# Tuning a nanobody against a TrmB domain protein

The surface this nanobody came to cover was a helix near the target's C-terminus, together with neighbouring loops. The target was a Thermoprotei protein containing a transcription regulator TrmB N-terminal domain. All structures and binding effects here were computed, not measured.

Target sequence: MILDRVFVKTLYMEVLETFLENPNTVMSISEISRKLNKNVGSVFRIIPELKRRNIVEELQVSPKRYAYRLNLDDPIVVRLYEFYISLRKTVEVPKPR

Starting nanobody: QVQLQESGGGTVQPGGSLKLSCSAAPEIASSLKSMGWFRQAPGQEREFVAGIHLSVDVTYYADSVKGRFTISRDNAMNAVYLQMNSVKAEDTAVYYCAAAREVVPLSKRDFYDYWGQGTQVTVSS

Structure prediction before any mutation:
Amino acid sequence: MILDRVFVKTLYMEVLETFLENPNTVMSISEISRKLNKNVGSVFRIIPELKRRNIVEELQVSPKRYAYRLNLDDPIVVRLYEFYISLRKTVEVPKPR
Amino acid sequence: QVQLQESGGGTVQPGGSLKLSCSAAPEIASSLKSMGWFRQAPGQEREFVAGIHLSVDVTYYADSVKGRFTISRDNAMNAVYLQMNSVKAEDTAVYYCAAAREVVPLSKRDFYDYWGQGTQVTVSS
């Protein structure tokens, strides 16, 4: 997790980073829970807050199933994504030989 | 000098198909991170149609075109395409290509740095 270099590590921040690392991936609550090795109920309580803030968009993938994707059509979220990519590049740049 | 060039406009029957192309000049092509298509009908404001974040291939569509239009890109040709299927009379407009040097909210026209001159699409009704 890279964001914990700046912010307190919480489940909210772990779920947020999962979307930032996977901007083109549509994920269900169960898929997010498995990626993070966390309780499904805990992730279920985080997703509504991310929706309310326009951080993720909700997509109906079947009549009774919903999934979520990072909302790169929101002005704040695109800035957050660019910050994350910048931070990731800084941490992941190999040292010169 | 022209920085974005649209092509492929023309007349099409309702229910038909048309493919638009947008080429970026070599001088700007490597700097682009977002591209989109907008359209303007007479007496209306320019409205978002479809967009793509080039580094991650994330796409967005206006509700009015979802399931009918597809945006795509060709890295080798510095080009972005709009495949228009099942066209309707209300799709008649001048279509503009737009591009930005940053990841931008694709539906928000004010965030784009470059604009093409537009290509006319006419759906005969």
């Amino acid at each position: 997790m890279i964001l914990d270099r700046v912010f307190v590590k919480t489940l909210y921040m772990e779920v947020l980073e999962t979307f930032l690392e996977n901007p083109n991936t549509v994920m269900s609550i169960s898929e997010i829970s498995r990626k993070l090795n966390k309780n499904v109920g805990s992730v279920f309580r985080i997703i509504p807050e991310l929706k309310r803030r326009n951080i993720v968009e909700e997509l109906q993938v079947s009549p009774k199933r919903y999934a979520y994707r990072l909302n790169l059509d929101d002005p704040i979220v695109v800035r957050l994504y660019e910050f994350y990519i910048s931070l990731r590049k800084t941490v992941e740049v190999p040292k010169p030989r | 000098q022209v920085q974005l060039q649209e092509s492929g406009g023309g007349t099409v029957q309702p229910g038909g198909s048309l493919k638009l192309s947008c080429s970026a000049a070599p001088e700007i092509a490597s700097s682009l991170k977002s591209m989109g298509w907008f359209r303007q009908a007479p007496g209306q404001e320019r409205e978002f149609v479809a967009g793509i974040h080039l580094s991650v291939d994330v796409t967005y569509y206006a509700d009015s075109v979802k399931g009918r239009f597809t945006i795509s890109r060709d890295n080798a040709m510095n080009a972005v395409y709009l495949q228009m299927n099942s066209v309707k009379a209300e799709d008649t407009a001048v279509y503009y290509c737009a591009a930005a040097r940053e990841v931008v909210p694709l539906s928000k026209r004010d965030f784009y740095d470059y604009w093409g001159q537009g290509t006319q699409v006419t759906v005969s009704s």

Numbering runs sequentially along each chain, without an antibody scheme. Every mutation was made in the nanobody, on the best design so far, called the template. The first template had no reliably modelled placement on the target.

## Trial 1: V103->W

The binder was altered by V103->W in CDR3, where the valine had no assignable contacts. Its predicted grip loosened. The placement remained uncertain, so contacts could not explain the drop.

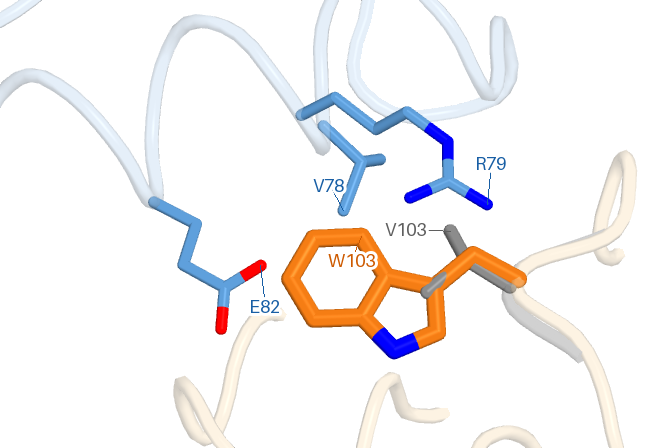
V103->W near target V78, R79 and E82, with the old binder overlaid on the new pose (old side chain gray, new orange, target blue). Here and below, any dashes link polar atoms that lie close in one sampled model; the text goes by what most predictions agree on, which may be fewer bonds.

## Trial 2: S55->W, V58->L, V103->W

Next, V103->W was combined with two CDR2 enlargements, S55->W and V58->L, none at a position with known contacts. Variant versus template: the variant was predicted to bind more weakly. Adding hydrophobic bulk at these sites produced no dependable binding mode.

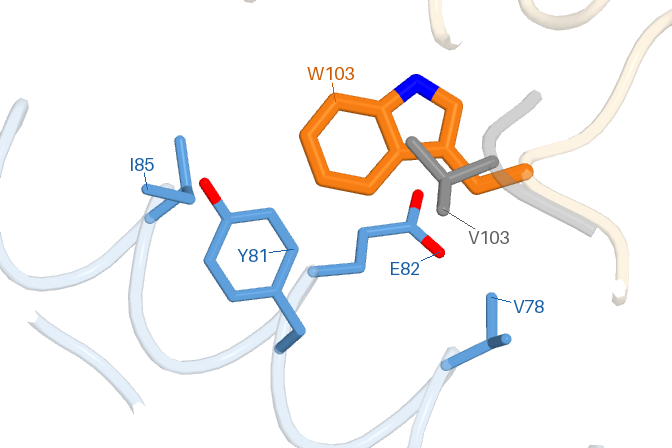
V103->W beside target V78, Y81, E82 and I85.

## Trial 3: Y60->P, V103->D, S107->I

Y60->P in CDR2 came with V103->D and S107->I in CDR3, again without known partners. The modelled variant associated less readily than the template. Backbone flexibility, charge and hydrophobicity all changed at once and the complex stayed unresolved, leaving the cause open.

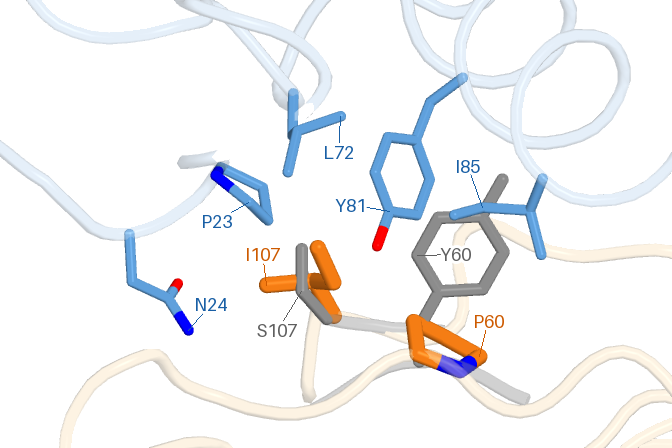
Y60->P and S107->I with target P23, N24, L72, Y81 and I85, the old binder overlaid on the new pose.

## Trial 4: V56->D, Y60->Q, V103->W

Two polar CDR2 mutations, V56->D and Y60->Q, accompanied V103->W on the still unplaced template. The set was predicted to reduce affinity. No trustworthy interface emerged to show why.

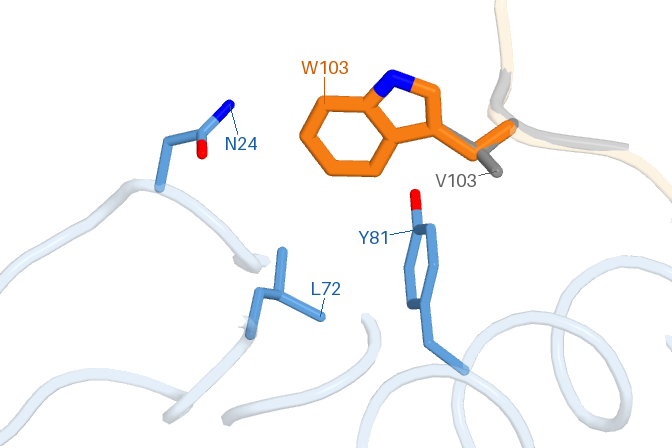
V103->W with target N24, L72 and Y81, the old binder overlaid on the new pose.

## Trial 5: V56->D, V58->L, Y60->Q

V56->D, V58->L and Y60->Q changed three CDR2 residues whose partners were unknown. Following these mutations, the nanobody was predicted to bind more strongly, and it became the template.

A well-defined complex appeared. D56 hydrogen-bonded to target Y81, L58 lay against target P23 and Y81, and Q60 rested on target L72. Pairing a polar contact with hydrophobic packing plausibly anchored CDR2, though this trial alone could not divide the credit.

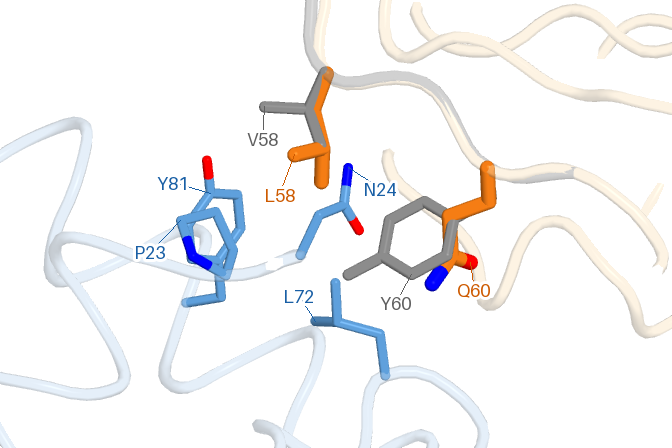
Y60->Q and V58->L with target P23, N24, L72 and Y81, the old binder overlaid on the new pose.

## Trial 6: E102->S

E102->S removed a CDR3 carboxylate that formed a salt bridge with target R79 but also sat near the like-charged target E82. Predicted recognition was much poorer, and the placement became uncertain. The salt bridge apparently outweighed any repulsion, and a short, neutral serine could not replace it.

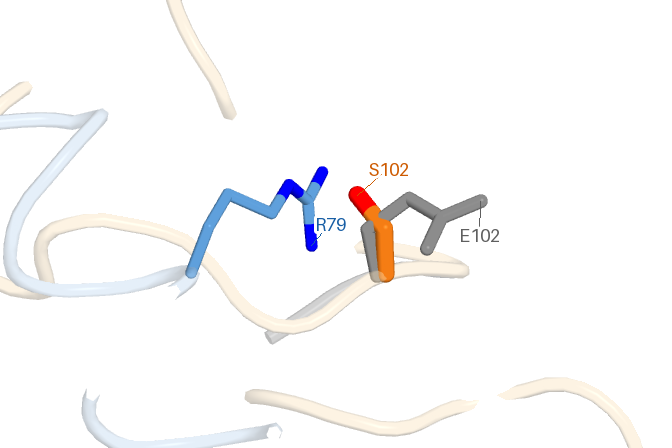
E102->S near target R79, with the variant overlaid on the earlier pose.

## Trial 7: L58->Y

The binder was altered by L58->Y, replacing the CDR2 leucine that nestled against target P23 and Y81. Its predicted grip loosened sharply, and no clear binding mode survived. A longer, rigid ring with a polar tip probably fitted that spot poorly.

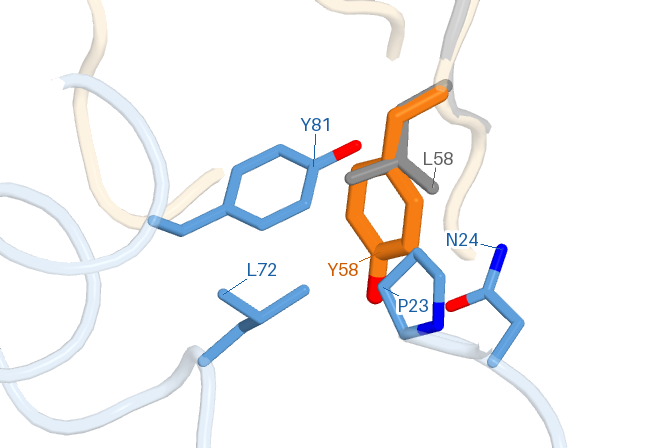
L58->Y among target P23, N24, L72 and Y81, with the variant overlaid on the earlier pose.

## Trial 8: L58->V

L58->V restored the original valine at the same contact with target P23 and Y81. Against the template, this variant was predicted to bind far more weakly, with no reliable placement. The reversion showed that D56 and Q60 were insufficient without leucine. Valine, one carbon shorter, probably could not reach both partners.

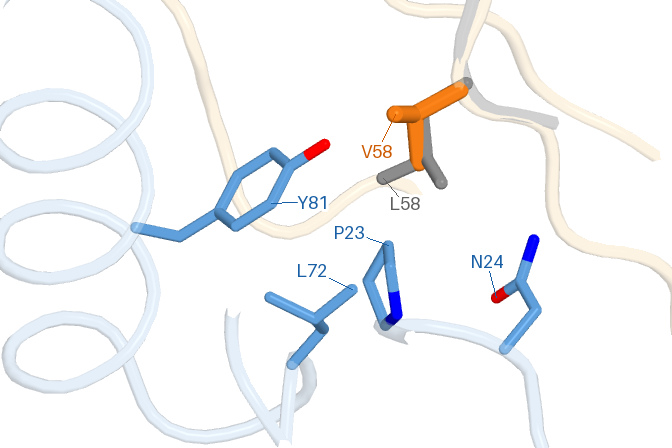
L58->V among target P23, N24, L72 and Y81, with the variant overlaid on the earlier pose.

## Trial 9: S55->R

S55->R changed a CDR2 residue whose backbone hydrogen-bonded to target K89. The modelled variant associated much less readily and lost its defined position. Arginine retains the same backbone groups, so the likely trouble was its bulk, or its positive charge beside the lysine.

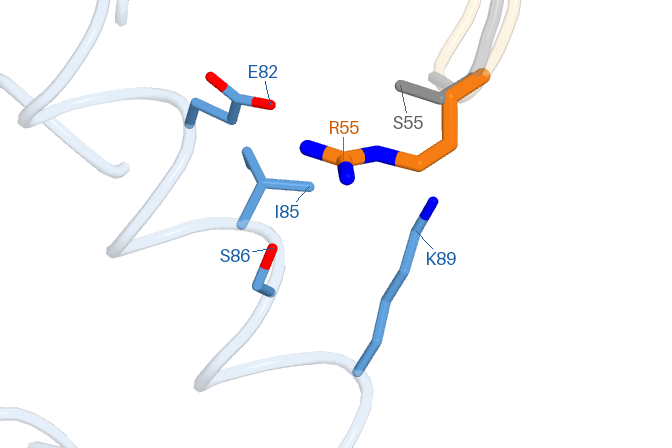
S55->R near target E82, I85, S86 and K89, with the variant overlaid on the earlier pose.

## Trial 10: H53->Y

H53->Y replaced a CDR2 histidine that only grazed target Y81. It was predicted to enhance affinity and was carried forward. The new tyrosine packed against target Y81, suggesting that a somewhat larger ring closed a gap histidine had left.

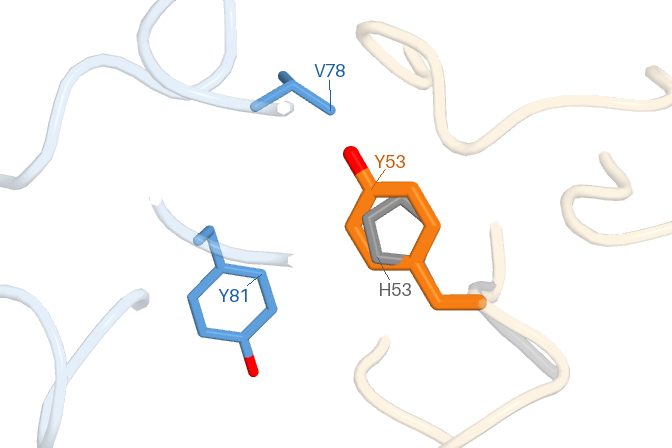
H53->Y beside target V78 and Y81.

## Trial 11: F111->K

F111->K swapped out the CDR3 phenylalanine resting on target P75. Afterwards, the nanobody was predicted to bind more weakly, and its placement was unclear. Aromatic faces pack well on proline rings, and a flexible, charged lysine was probably a poor substitute.

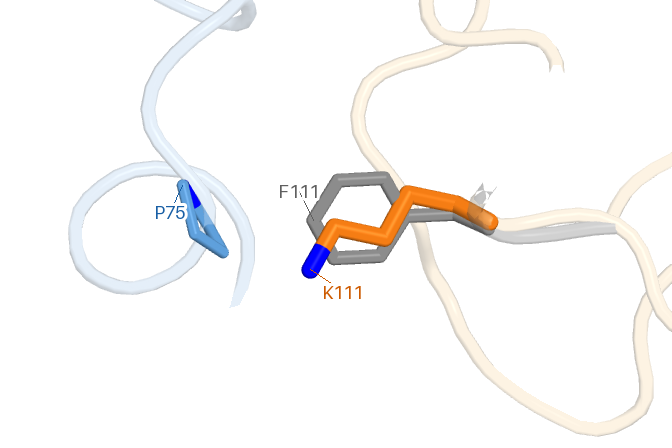
F111->K near target P75, with the variant overlaid on the earlier pose.

## Trial 12: T59->S

T59->S trimmed a methyl group from a CDR2 residue whose backbone hydrogen-bonded to target N24. Predicted recognition was essentially intact, and the template kept threonine. Serine made the same backbone bond, so the methyl seemed to contribute little.

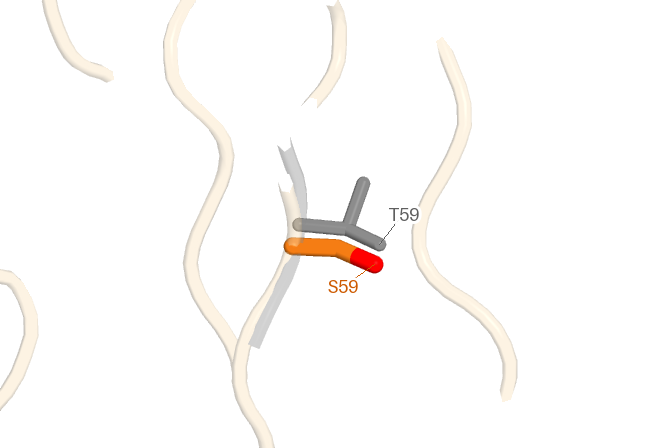
T59->S, with no target residue close enough to be drawn.

## Trial 13: D56->I, T59->P, F111->Y

The binder was altered by D56->I, T59->P and F111->Y. The old residues had hydrogen-bonded to target Y81, bonded through the backbone to target N24, and lain on target P75, respectively. The predicted grip loosened greatly, leaving no dependable complex. Isoleucine lacks a side-chain acceptor and proline lacks a backbone NH, but no single mutation could be blamed.

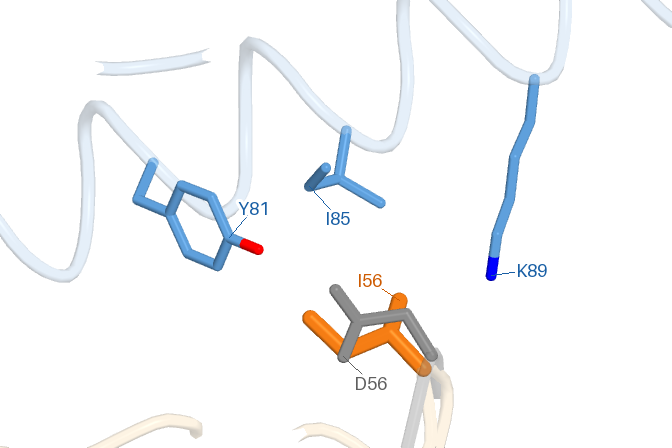
D56->I near target Y81, I85 and K89.

## Trial 14: Y53->F

Y53->F removed the hydroxyl from the CDR2 ring lying against target Y81. In this comparison the variant was predicted to bind tighter, and it became the template. Phenylalanine kept the same contact. The hydroxyl had shown no hydrogen bond to the target, so removing it may have avoided the cost of burying an unpaired polar group.

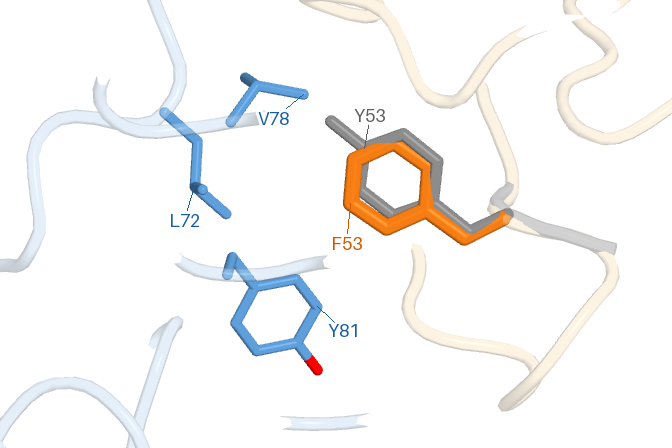
Y53->F beside target L72, V78 and Y81.

## Trial 15: D56->S, L58->S, F111->Y

D56->S, L58->S and F111->Y came together. D56 had both bonded to and pressed against target Y81, L58 had contacted target P23 and Y81, and F111 had covered target P75. The modelled variant associated far less readily, without a settled position. Shrinking L58 was a plausible cause given the valine result, but the other mutations could have contributed.

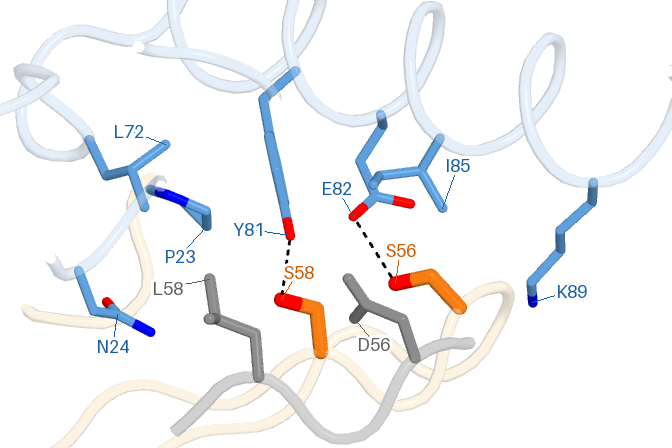
L58->S and D56->S with target P23, N24, L72, Y81, E82, I85 and K89.

## Trial 16: F53->W

F53->W enlarged the CDR2 aromatic packed against target Y81. This was predicted to reduce affinity greatly, and the binding mode became uncertain. The site seemed to have a size optimum: histidine made little contact, a six-membered ring fitted, and tryptophan's fused rings were probably too wide.

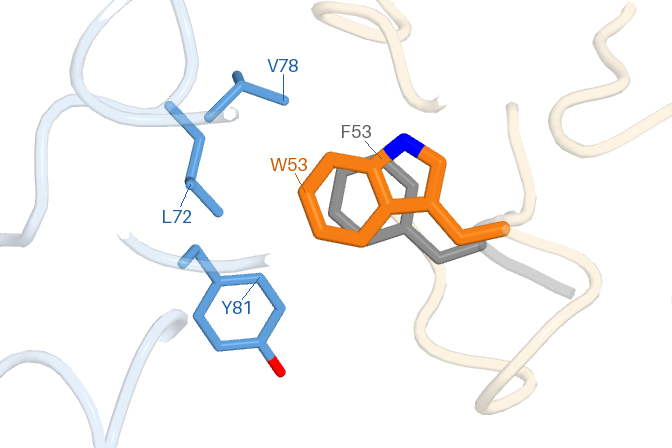
F53->W beside target L72, V78 and Y81.

## Trial 17: K33->N, F53->V, D56->N

K33->N removed a CDR1 lysine that formed a salt bridge with target E82, while F53->V and D56->N changed two CDR2 residues touching target Y81. Following these mutations, predicted binding was much weaker, with no reliable placement. Two charges and an aromatic ring disappeared together, so their separate costs stayed unknown.

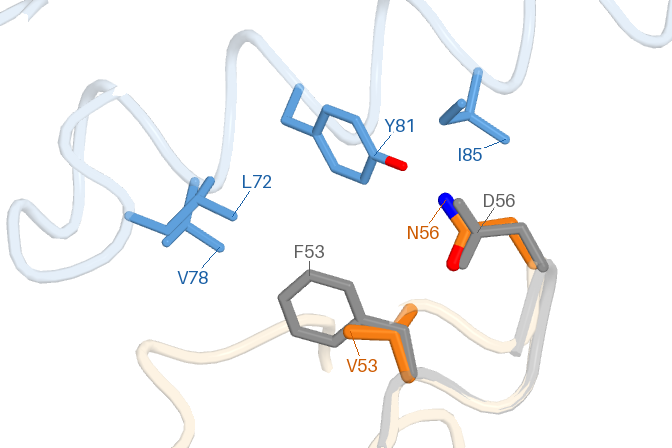
F53->V and D56->N with target L72, V78, Y81 and I85, the variant overlaid on the earlier pose.

## Trial 18: V103->W

V103->W was tried on the current template, where the CDR3 valine lay against target V78 and E82. Predicted recognition was far better, and the mutation was kept.

Tryptophan spread across target Y81, E82 and I85. Elsewhere in the binder, F53 gained contact with target V78 and S55 added a hydrogen bond to target K89, while K33 lost its salt bridge to target E82. Broader coverage of the helix apparently outweighed that loss. The same mutation had fared worse in trials 1, 2 and 4, suggesting that it helped only once CDR2 held the nanobody in place.

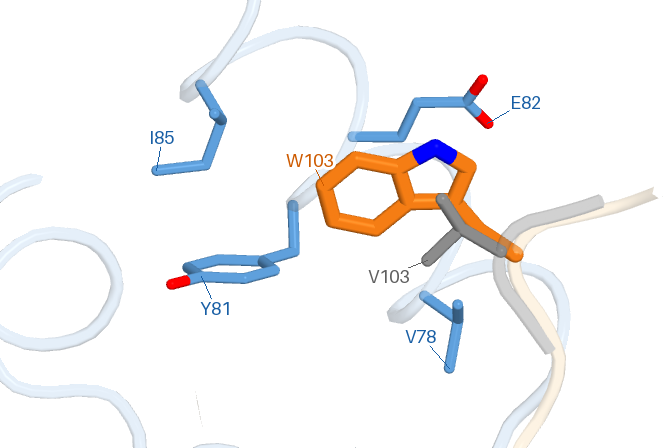
V103->W against target V78, Y81, E82 and I85.

## The best design and what the target wants

The best design carried H53->F, V56->D, V58->L, Y60->Q and V103->W. It had a confidently modelled interface and was predicted to bind far better than the starting nanobody.

Final sequence: QVQLQESGGGTVQPGGSLKLSCSAAPEIASSLKSMGWFRQAPGQEREFVAGIFLSDDLTQYADSVKGRFTISRDNAMNAVYLQMNSVKAEDTAVYYCAAAREWVPLSKRDFYDYWGQGTQVTVSS

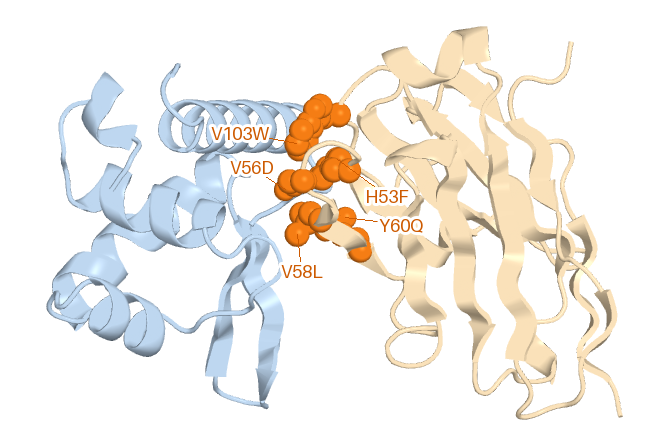
The final complex, with the target pale blue, the binder pale orange and side chains differing from the start as orange spheres.

The predictions favored surrounding target Y81 with well-sized side chains: phenylalanine at binder position 53, leucine at 58 and, with CDR2 anchored, tryptophan at 103. They also favored binder E102 opposite target R79, a small serine at 55 beside target K89, and phenylalanine at 111 over target P75.

Binder D56 and Q60 supplied hydrogen bonds to target Y81 and N24, although neither was tested alone. Position 59 worked through its backbone and accepted threonine or serine. Binder P105, S107 and K108 completed the interface around target D73, but their individual value was not established.

In the binder, the predictions argued against tryptophan at 53, valine or tyrosine at 58, arginine at 55, lysine at 111, and giving up the acid at 102. Overall, they favored close-fitting hydrophobic side chains at the centre, with complementary charges and hydrogen bonds around them.